# Side-chain swaps in a nanobody against a PIN family toxin

The target was a putative toxin-antitoxin system toxin component of the PIN family, from Chloroflexota.

Target sequence: MRVLLDTNILISYLLHPDSDSPVVQIVEAAVLGHFTLLLPEALLAELAARIATKPYLAQRIKPEQLAQLADILRDVAVTVPRIAQAIPAVTRDPKDDYLLAYALVGQADCLVTGDDDLLALGNRAGIAILSPRAFWETFSG

Starting nanobody, numbered sequentially along the chain: QVQLQESGGGLVQAGGSLRLSCAVSGIKVSKRRMYWYRQAPGKQRELVAIIYKNGSTEYADSAKGRFTISRDNTKNTVYLQMDNLKPEDTAVYYCNAYEDGIMYWGQGTQVTVSS

Here is the predicted structure of the unmutated complex.
Amino acid sequence: MRVLLDTNILISYLLHPDSDSPVVQIVEAAVLGHFTLLLPEALLAELAARIATKPYLAQRIKPEQLAQLADILRDVAVTVPRIAQAIPAVTRDPKDDYLLAYALVGQADCLVTGDDDLLALGNRAGIAILSPRAFWETFSG
Amino acid sequence: QVQLQESGGGLVQAGGSLRLSCAVSGIKVSKRRMYWYRQAPGKQRELVAIIYKNGSTEYADSAKGRFTISRDNTKNTVYLQMDNLKPEDTAVYYCNAYEDGIMYWGQGTQVTVSS
């Protein structure tokens, strides 16, 4: 099973990596190899930029945490190459269009997100769009 | 200072067993998740097993049924019992834990499984 995680899932993981939340369980399952994690080529750079530019994240997430996660994810994930084509405007938010485009190109079975606009699409082009809790209940059930 | 030190690696014939130990100081193994990773030459690092605070465990598919992670809270030590070893289990094995969001690693112990 091929799964793309929303960038916000990885941020939530970095904030509380030792919690028992569905977010941490999903990242741990990816690192254990229980499913194939898809990683867009530029995602780690975008994550770094987002943490550096948001004071509440920069105060809570140490640079070492991100570096260590990046090393682990590069070891276990399948990279989805940069999309050279223009990304279609399917939703109200270009970030959501970006995630959907990478899920399509990467041949994802699931896109895991907390974004209500994406969740409202349900199943799109053979991709199940699921909240972290819904994904974890389906996957672990 | 958080320190982890692995031991118990060595050369073993296929089908054999080894028990790895991870001696931990600076944190309590009973109060967090503990992890075993491995890395074979020329391959990517692989998470093998987790033991949770409540003592429950999770394993990679490659290890499930053959490996058992456990801990001794009085010795502050984590173990990896490896049974029915295969040549593809040949790797350096590392224990790992988080403290304040930072991963800490041991130096690793070499396991070599001959056919």
């Amino acid at each position: 099973m091929r799964v793309l995680l929303d960038t916000n899932i990885l941020i939530s993981y970095l904030l509380h990596p030792d919690s028992d939340s569905p977010v941490v369980q999903i990242v741990e399952a990816a690192v254990l190899g229980h499913f194939t994690l898809l990683l867009p080529e530029a995602l780690l750079a975008e994550l770094a930029a987002r943490i550096a530019t948001k004071p509440y994240l920069a105060q809570r997430i140490k640079p070492e945490q991100l570096a260590q996660l990046a090393d682990i994810l590069r070891d276990v994930a399948v990279t989805v190459p940069r999309i050279a084509q223009a990304i279609p405007a399917v939703t109200r938010d270009p970030k959501d269009d970006y995630l959907l485009a990478y899920a399509l190109v990467g041949q994802a079975d699931c896109l895991v997100t907390g974004d209500d606009d994406l969740l409202a699409l349900g199943n799109r082009a053979g991709i199940a769009i699921l909240s972290p809790r819904a994904f974890w209940e389906t996957f672990s059930g | 200072q958080v320190q982890l030190q692995e031991s118990g690696g060595g050369l073993v014939q296929a089908g054999g067993s080894l028990r790895l130990s991870c001696a931990v100081s600076g944190i309590k193994v009973s109060k967090r998740r503990m992890y075993w990773y491995r890395q074979a030459p020329g391959k990517q690092r692989e998470l093998v097993a987790i033991i949770y605070k409540n003592g429950s465990t999770e394993y990679a598919d490659s290890a499930k049924g053959r490996f058992t992670i456990s801990r001794d809270n009085t010795k502050n030590t984590v173990y990896l019992q490896m049974d029915n070893l295969k040549p593809e289990d040949t790797a350096v094995y590392y224990c790992n834990a988080y403290e304040d969001g930072i991963m800490y690693w041991g130096q690793g112990t070499q396991v070599t499984v001959s056919s």

All structures and binding effects described here were predicted rather than measured.

1. With Y98H, in the binder's CDR3, predicted engagement of the target intensified. Y98 had hydrogen-bonded to target Y13 and rested against P17, whereas the smaller histidine only grazed target Y13 and D18. These sparser contacts did not explain the gain. The variant became the parent sequence, against which the next round was judged.

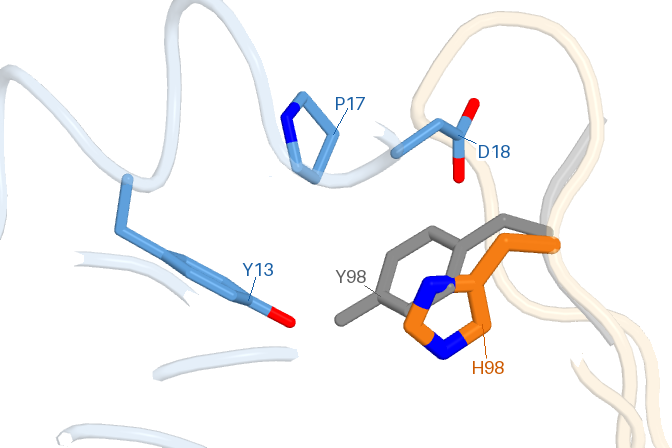
Y98H beside target Y13, P17 and D18, with the old side chain gray, the new one orange and target residues blue. Only one of the repeated predictions is pictured each time, with dashes for its possible hydrogen bonds; the text goes by what most predictions agree on, which may be fewer bonds.

2. The model suggested that Y59M, in CDR2, left affinity far lower than before. The backbone of Y59 had hydrogen-bonded to target H34, but methionine made only glancing contact with target L32 and H34. The aromatic ring may have helped position that backbone. Y59 was retained.

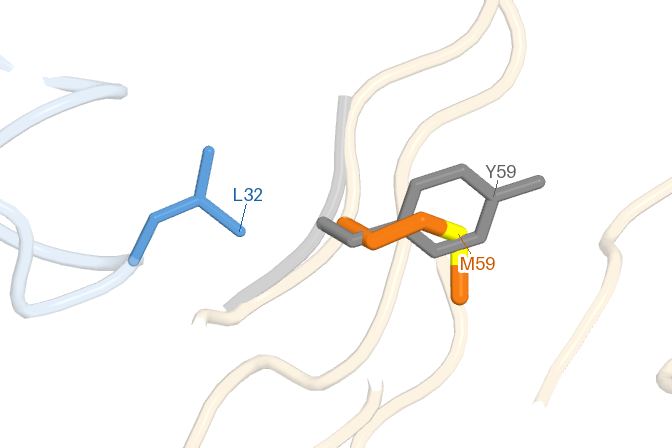
Y59M beside target L32.

3. The binder with R33Y, in CDR1, was predicted to underperform the parent sequence by a wide margin. R33 had formed salt bridges with target D20 and E28 and hydrogen bonds to the backbone of D18 and S19. The variant could not be placed reliably, so its contacts were unknown. A rigid ring probably fitted poorly between this acidic loop and helix, and the swap was dropped.

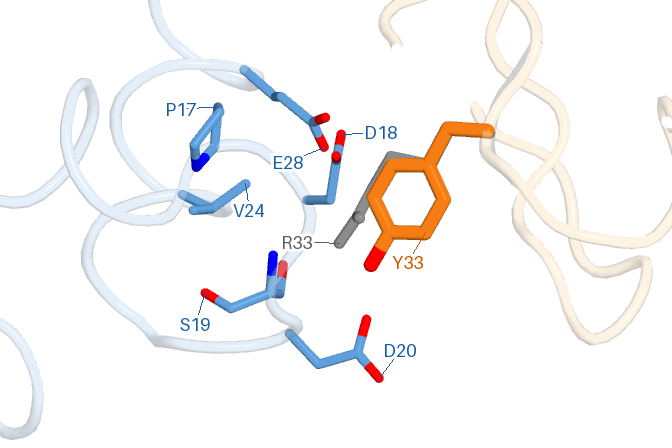
R33Y, with the variant overlaid on the earlier design's pose, near target D18, S19, D20 and E28.

4. G101N, in CDR3, was evaluated for its effect on binding, and the prediction was strongly unfavorable. Glycine had only brushed target P17, Q65 and Q68. Asparagine lay against target P17 and Q65 and added hydrogen bonds to Q65 and the L15 backbone. The added contacts did not account for the loss; perhaps the binder loop needed glycine's conformational freedom. G101 stayed.

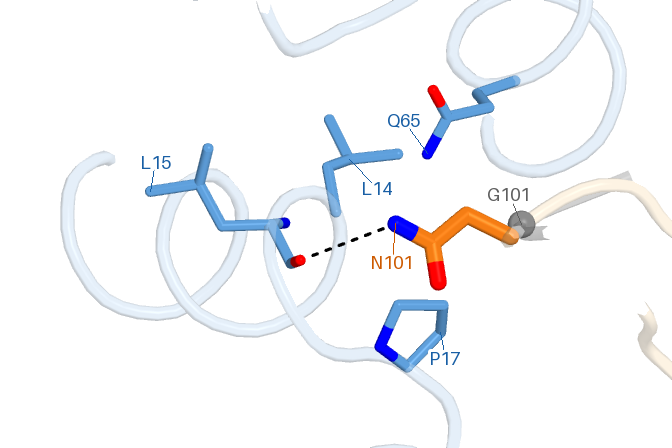
G101N among target L14, L15, P17 and Q65.

5. R33W, in CDR1, registered as a large regression from the parent sequence in computed binding. No dependable arrangement of the complex emerged to compare with arginine's bonds to the target's D18–D20 loop and E28. As with tyrosine, aromatic bulk seemed ill suited to this polar site, and R33 was kept.

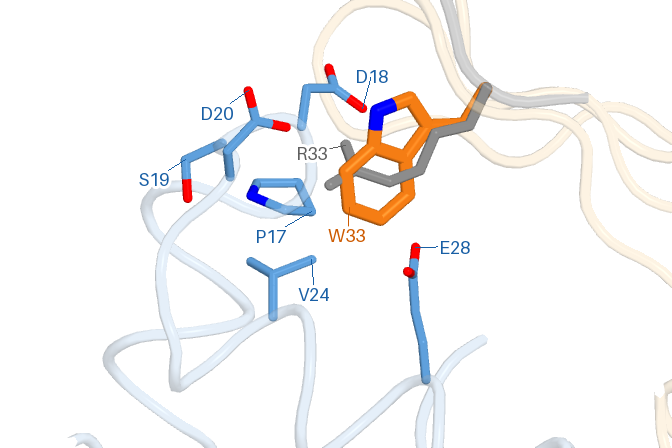
R33W, with the variant overlaid on the earlier design's pose, near target D18, S19, D20 and E28.

6. With I102L, in CDR3, modelled engagement of the target strengthened. Isoleucine had leaned on target K62 and E64, and leucine kept both while also reaching Q65. Moving the branch point away from the backbone may have improved the fit along the aliphatic stems of these polar residues. The swap joined Y98H in the parent sequence.

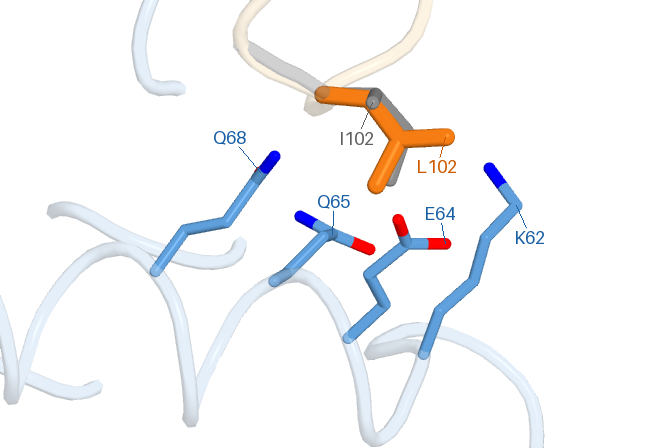
I102L beside target K62, E64, Q65 and Q68.

7. According to the model, M103T, in CDR3, left affinity much lower. Methionine had nestled against target Q68 and I72, with its backbone hydrogen-bonded to Q68, while threonine merely skimmed target P17 and Q65. Contacts also shifted elsewhere: binder Y35 settled against target E28, but binder Y37 left target I72 and binder R45 lost its salt bridge to target D75. The short side chain apparently could not keep this target helix seated, and the swap was discarded.

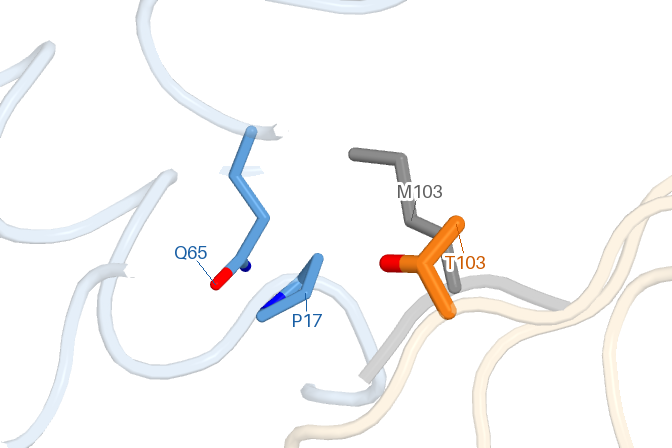
M103T, with the old binder overlaid on the new pose, near target P17 and Q65.

8. The binder with M103V was expected to bind far less well than the parent sequence. Its placement on the target was too uncertain to assign contacts. Valine resembles threonine in shape but is nonpolar, which suggested that hydrophobicity alone could not replace methionine's reach toward target Q68 and I72. M103 remained.

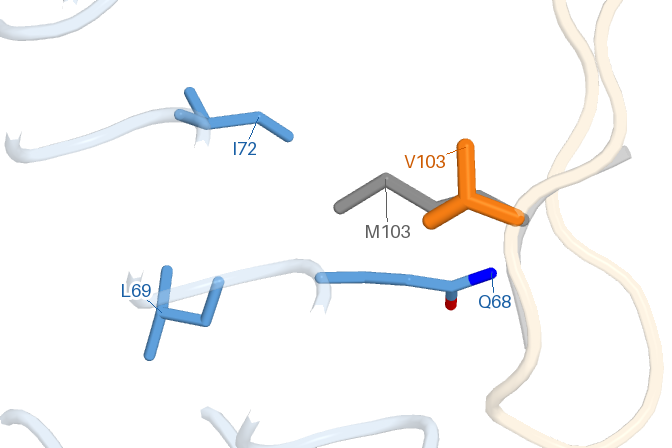
M103V with target Q68, L69 and I72.

9. When M103Y was assessed, the computed effect on binding was strongly unfavorable. Tyrosine preserved methionine's contacts with target Q68 and I72 and added a hydrogen bond to target Y13, so the contacts left the result unexplained. Together, the swaps here suggested a preference for a long, flexible, unbranched side chain. The parent sequence was unchanged.

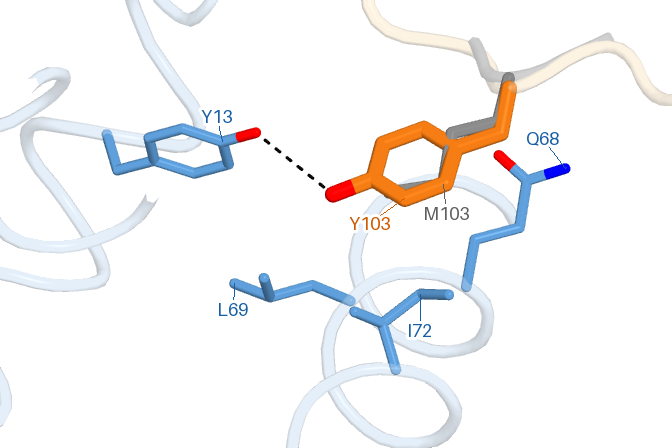
M103Y among target Y13, Q68, L69 and I72.

10. L102E, in CDR3, marked a steep decline from the parent sequence in predicted binding. Leucine had lain along target K62, E64 and Q65, but glutamate scarcely reached K62 and Q65. The wider interface shifted as in round 7, again costing framework contacts with target I72 and D75. Repulsion from target E64 and the loss of nonpolar surface were plausible causes. L102 was kept.

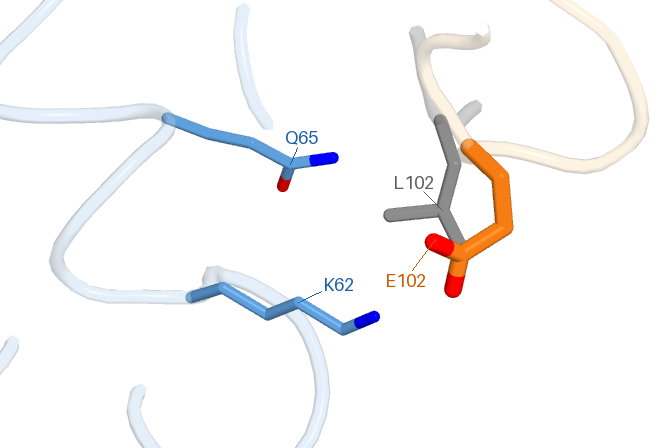
L102E, with the old binder overlaid on the new pose, near target K62 and Q65.

11. With Y52K, in CDR2, predicted engagement intensified greatly. Tyrosine had hydrogen-bonded to target E28, whereas lysine bonded to target Q25. Binder R33 rearranged its hydrogen bonding with target D18 and drew close to D18 and V24, although binder Q44 lost a bond to the backbone of target R74. A flexible, positively charged side chain probably suited this acidic region and may have given R33 room to settle. The swap entered the parent sequence.

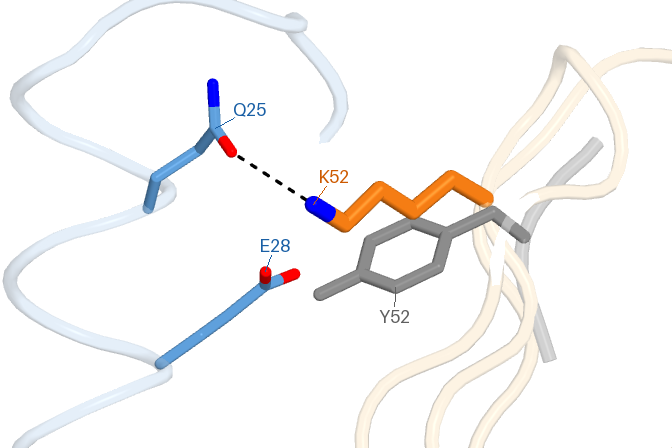
Y52K beside target Q25 and E28.

12. The model suggested that R33N, in CDR1, left affinity about where it was. Asparagine gave up the salt bridges to target D20 and E28 but hydrogen-bonded to E28 and kept a backbone bond to D18. Binder K52 switched from target Q25 to a salt bridge with E28, while binder K53 lost contacts with target D18. Arginine thus appeared replaceable by a small polar residue, possibly because K52 compensated. The swap was not carried forward.

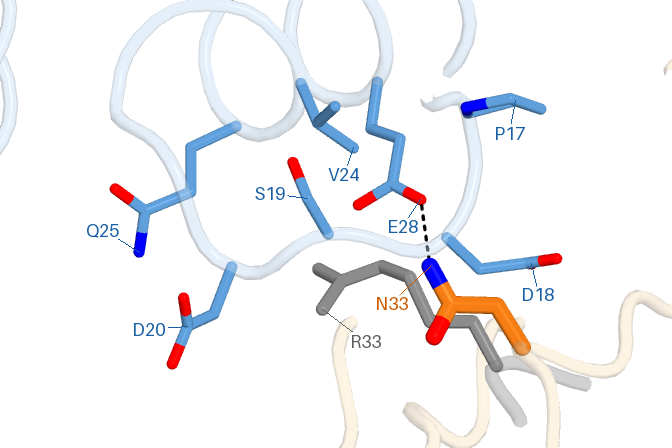
R33N near target D18, S19, D20, Q25 and E28.

13. The binder with L102F, in CDR3, roughly matched the parent sequence in predicted affinity. Phenylalanine covered target K62, E64 and Q65 as leucine had, although binder D100 lost its salt bridge and backbone hydrogen bond to target K62. The position seemed to tolerate a larger hydrophobic group without benefiting from it, and leucine stayed.

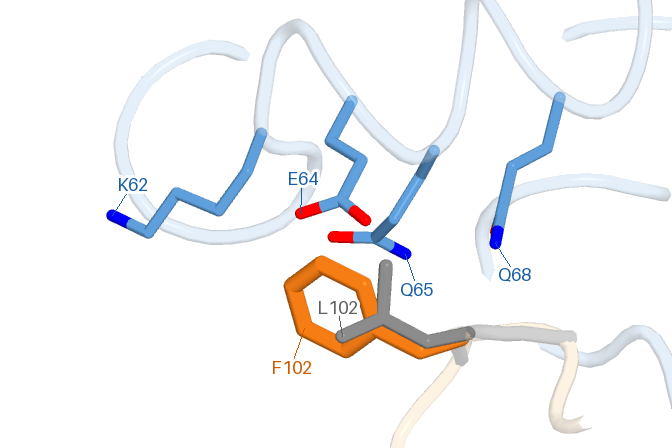
L102F beside target K62, E64, Q65 and Q68.

14. D100G, in CDR3, was evaluated, and its predicted effect on binding was essentially neutral. Aspartate had held target K62 through a salt bridge and a backbone hydrogen bond, while glycine made only faint contact with target K62 and Q65. As in round 13, those bonds seemed to contribute little, perhaps because water competes for them. D100 was retained.

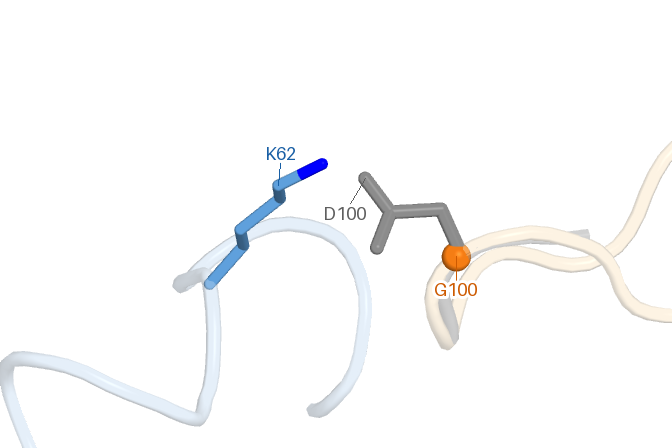
D100G beside target K62.

15. I50Y, in CDR2, amounted to a regression from the parent sequence in modelled binding. Both side chains sat against target E28 and L32. With tyrosine, however, binder K52 lost its bond to target Q25, and binder R33 lost its backbone bond to target D18 and its contact with V24. Binder Q44 regained its bond to target R74, but the larger ring probably disturbed its neighbors. I50 was kept.

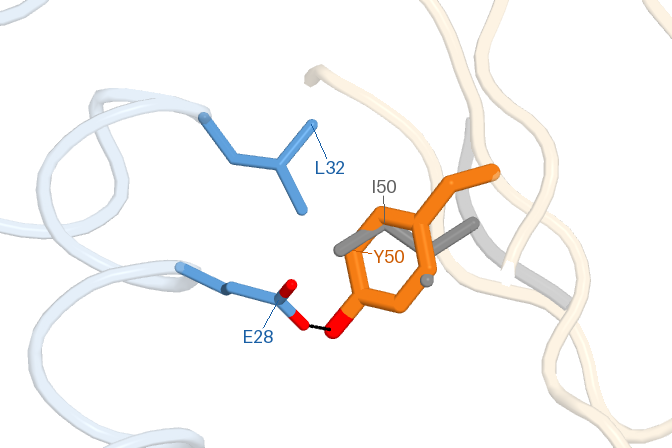
I50Y beside target E28 and L32.

16. With R33Y, now in a parent sequence containing K52, predicted engagement waned sharply. Tyrosine touched target D18 and E28 and bonded to the S19 backbone, but arginine's salt bridges disappeared, and binder Y35 lost its hold on target E28. Binder K52 paired with target E28, as it had when asparagine was tolerated, which pointed to ring bulk more than lost charge as the cause. The swap was dropped.

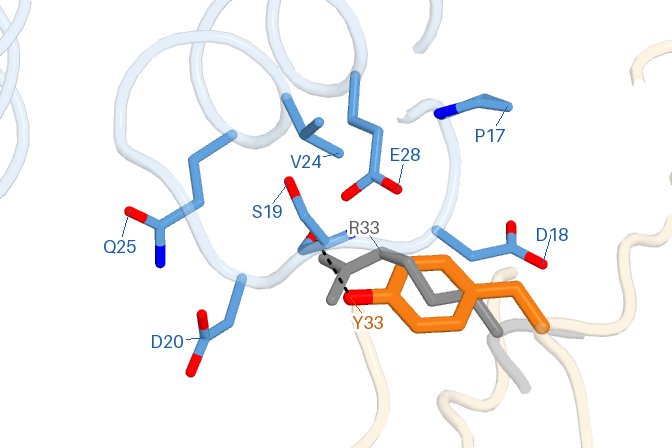
R33Y near target D18, S19, D20, Q25 and E28.

The best design overall was Y52K+Y98H+I102L, which had a confidently modelled interface and was predicted to bind far better than the starting nanobody.

Final sequence: QVQLQESGGGLVQAGGSLRLSCAVSGIKVSKRRMYWYRQAPGKQRELVAIIKKNGSTEYADSAKGRFTISRDNTKNTVYLQMDNLKPEDTAVYYCNAHEDGLMYWGQGTQVTVSS

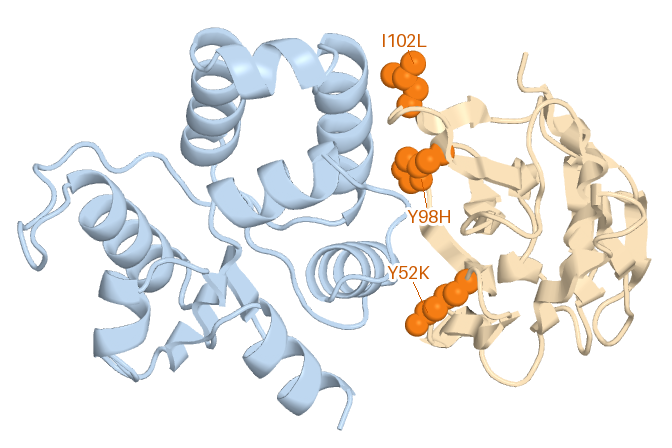
The whole final complex, with the target pale blue, the binder pale orange and the Y52K+Y98H+I102L side chains as orange spheres.

At the target's acidic patch of D18, D20 and E28, the predictions favored polar or positively charged binder residues: R33, Y35 and K53, with K52 bonding to nearby target Q25. Asparagine was tolerated at binder position 33 alongside K52, and isoleucine was preferred to tyrosine at position 50.

In CDR3, the predictions favored histidine at 98, which met target Y13 and P17 in the final model. Along the target's K62–I72 stretch, they favored binder G101, leucine or phenylalanine at 102, and flexible M103, while D100 was dispensable. Binder framework residues Y37, Q44, R45 and W105 covered target I72 and D75, and binder L47 met target V31 and L32, although none of these was varied.

The predictions argued against aromatic rings at binder position 33, methionine in place of Y59, asparagine at 101, a negative charge at 102, and short branched residues or tyrosine at 103, even where a swap added hydrogen bonds.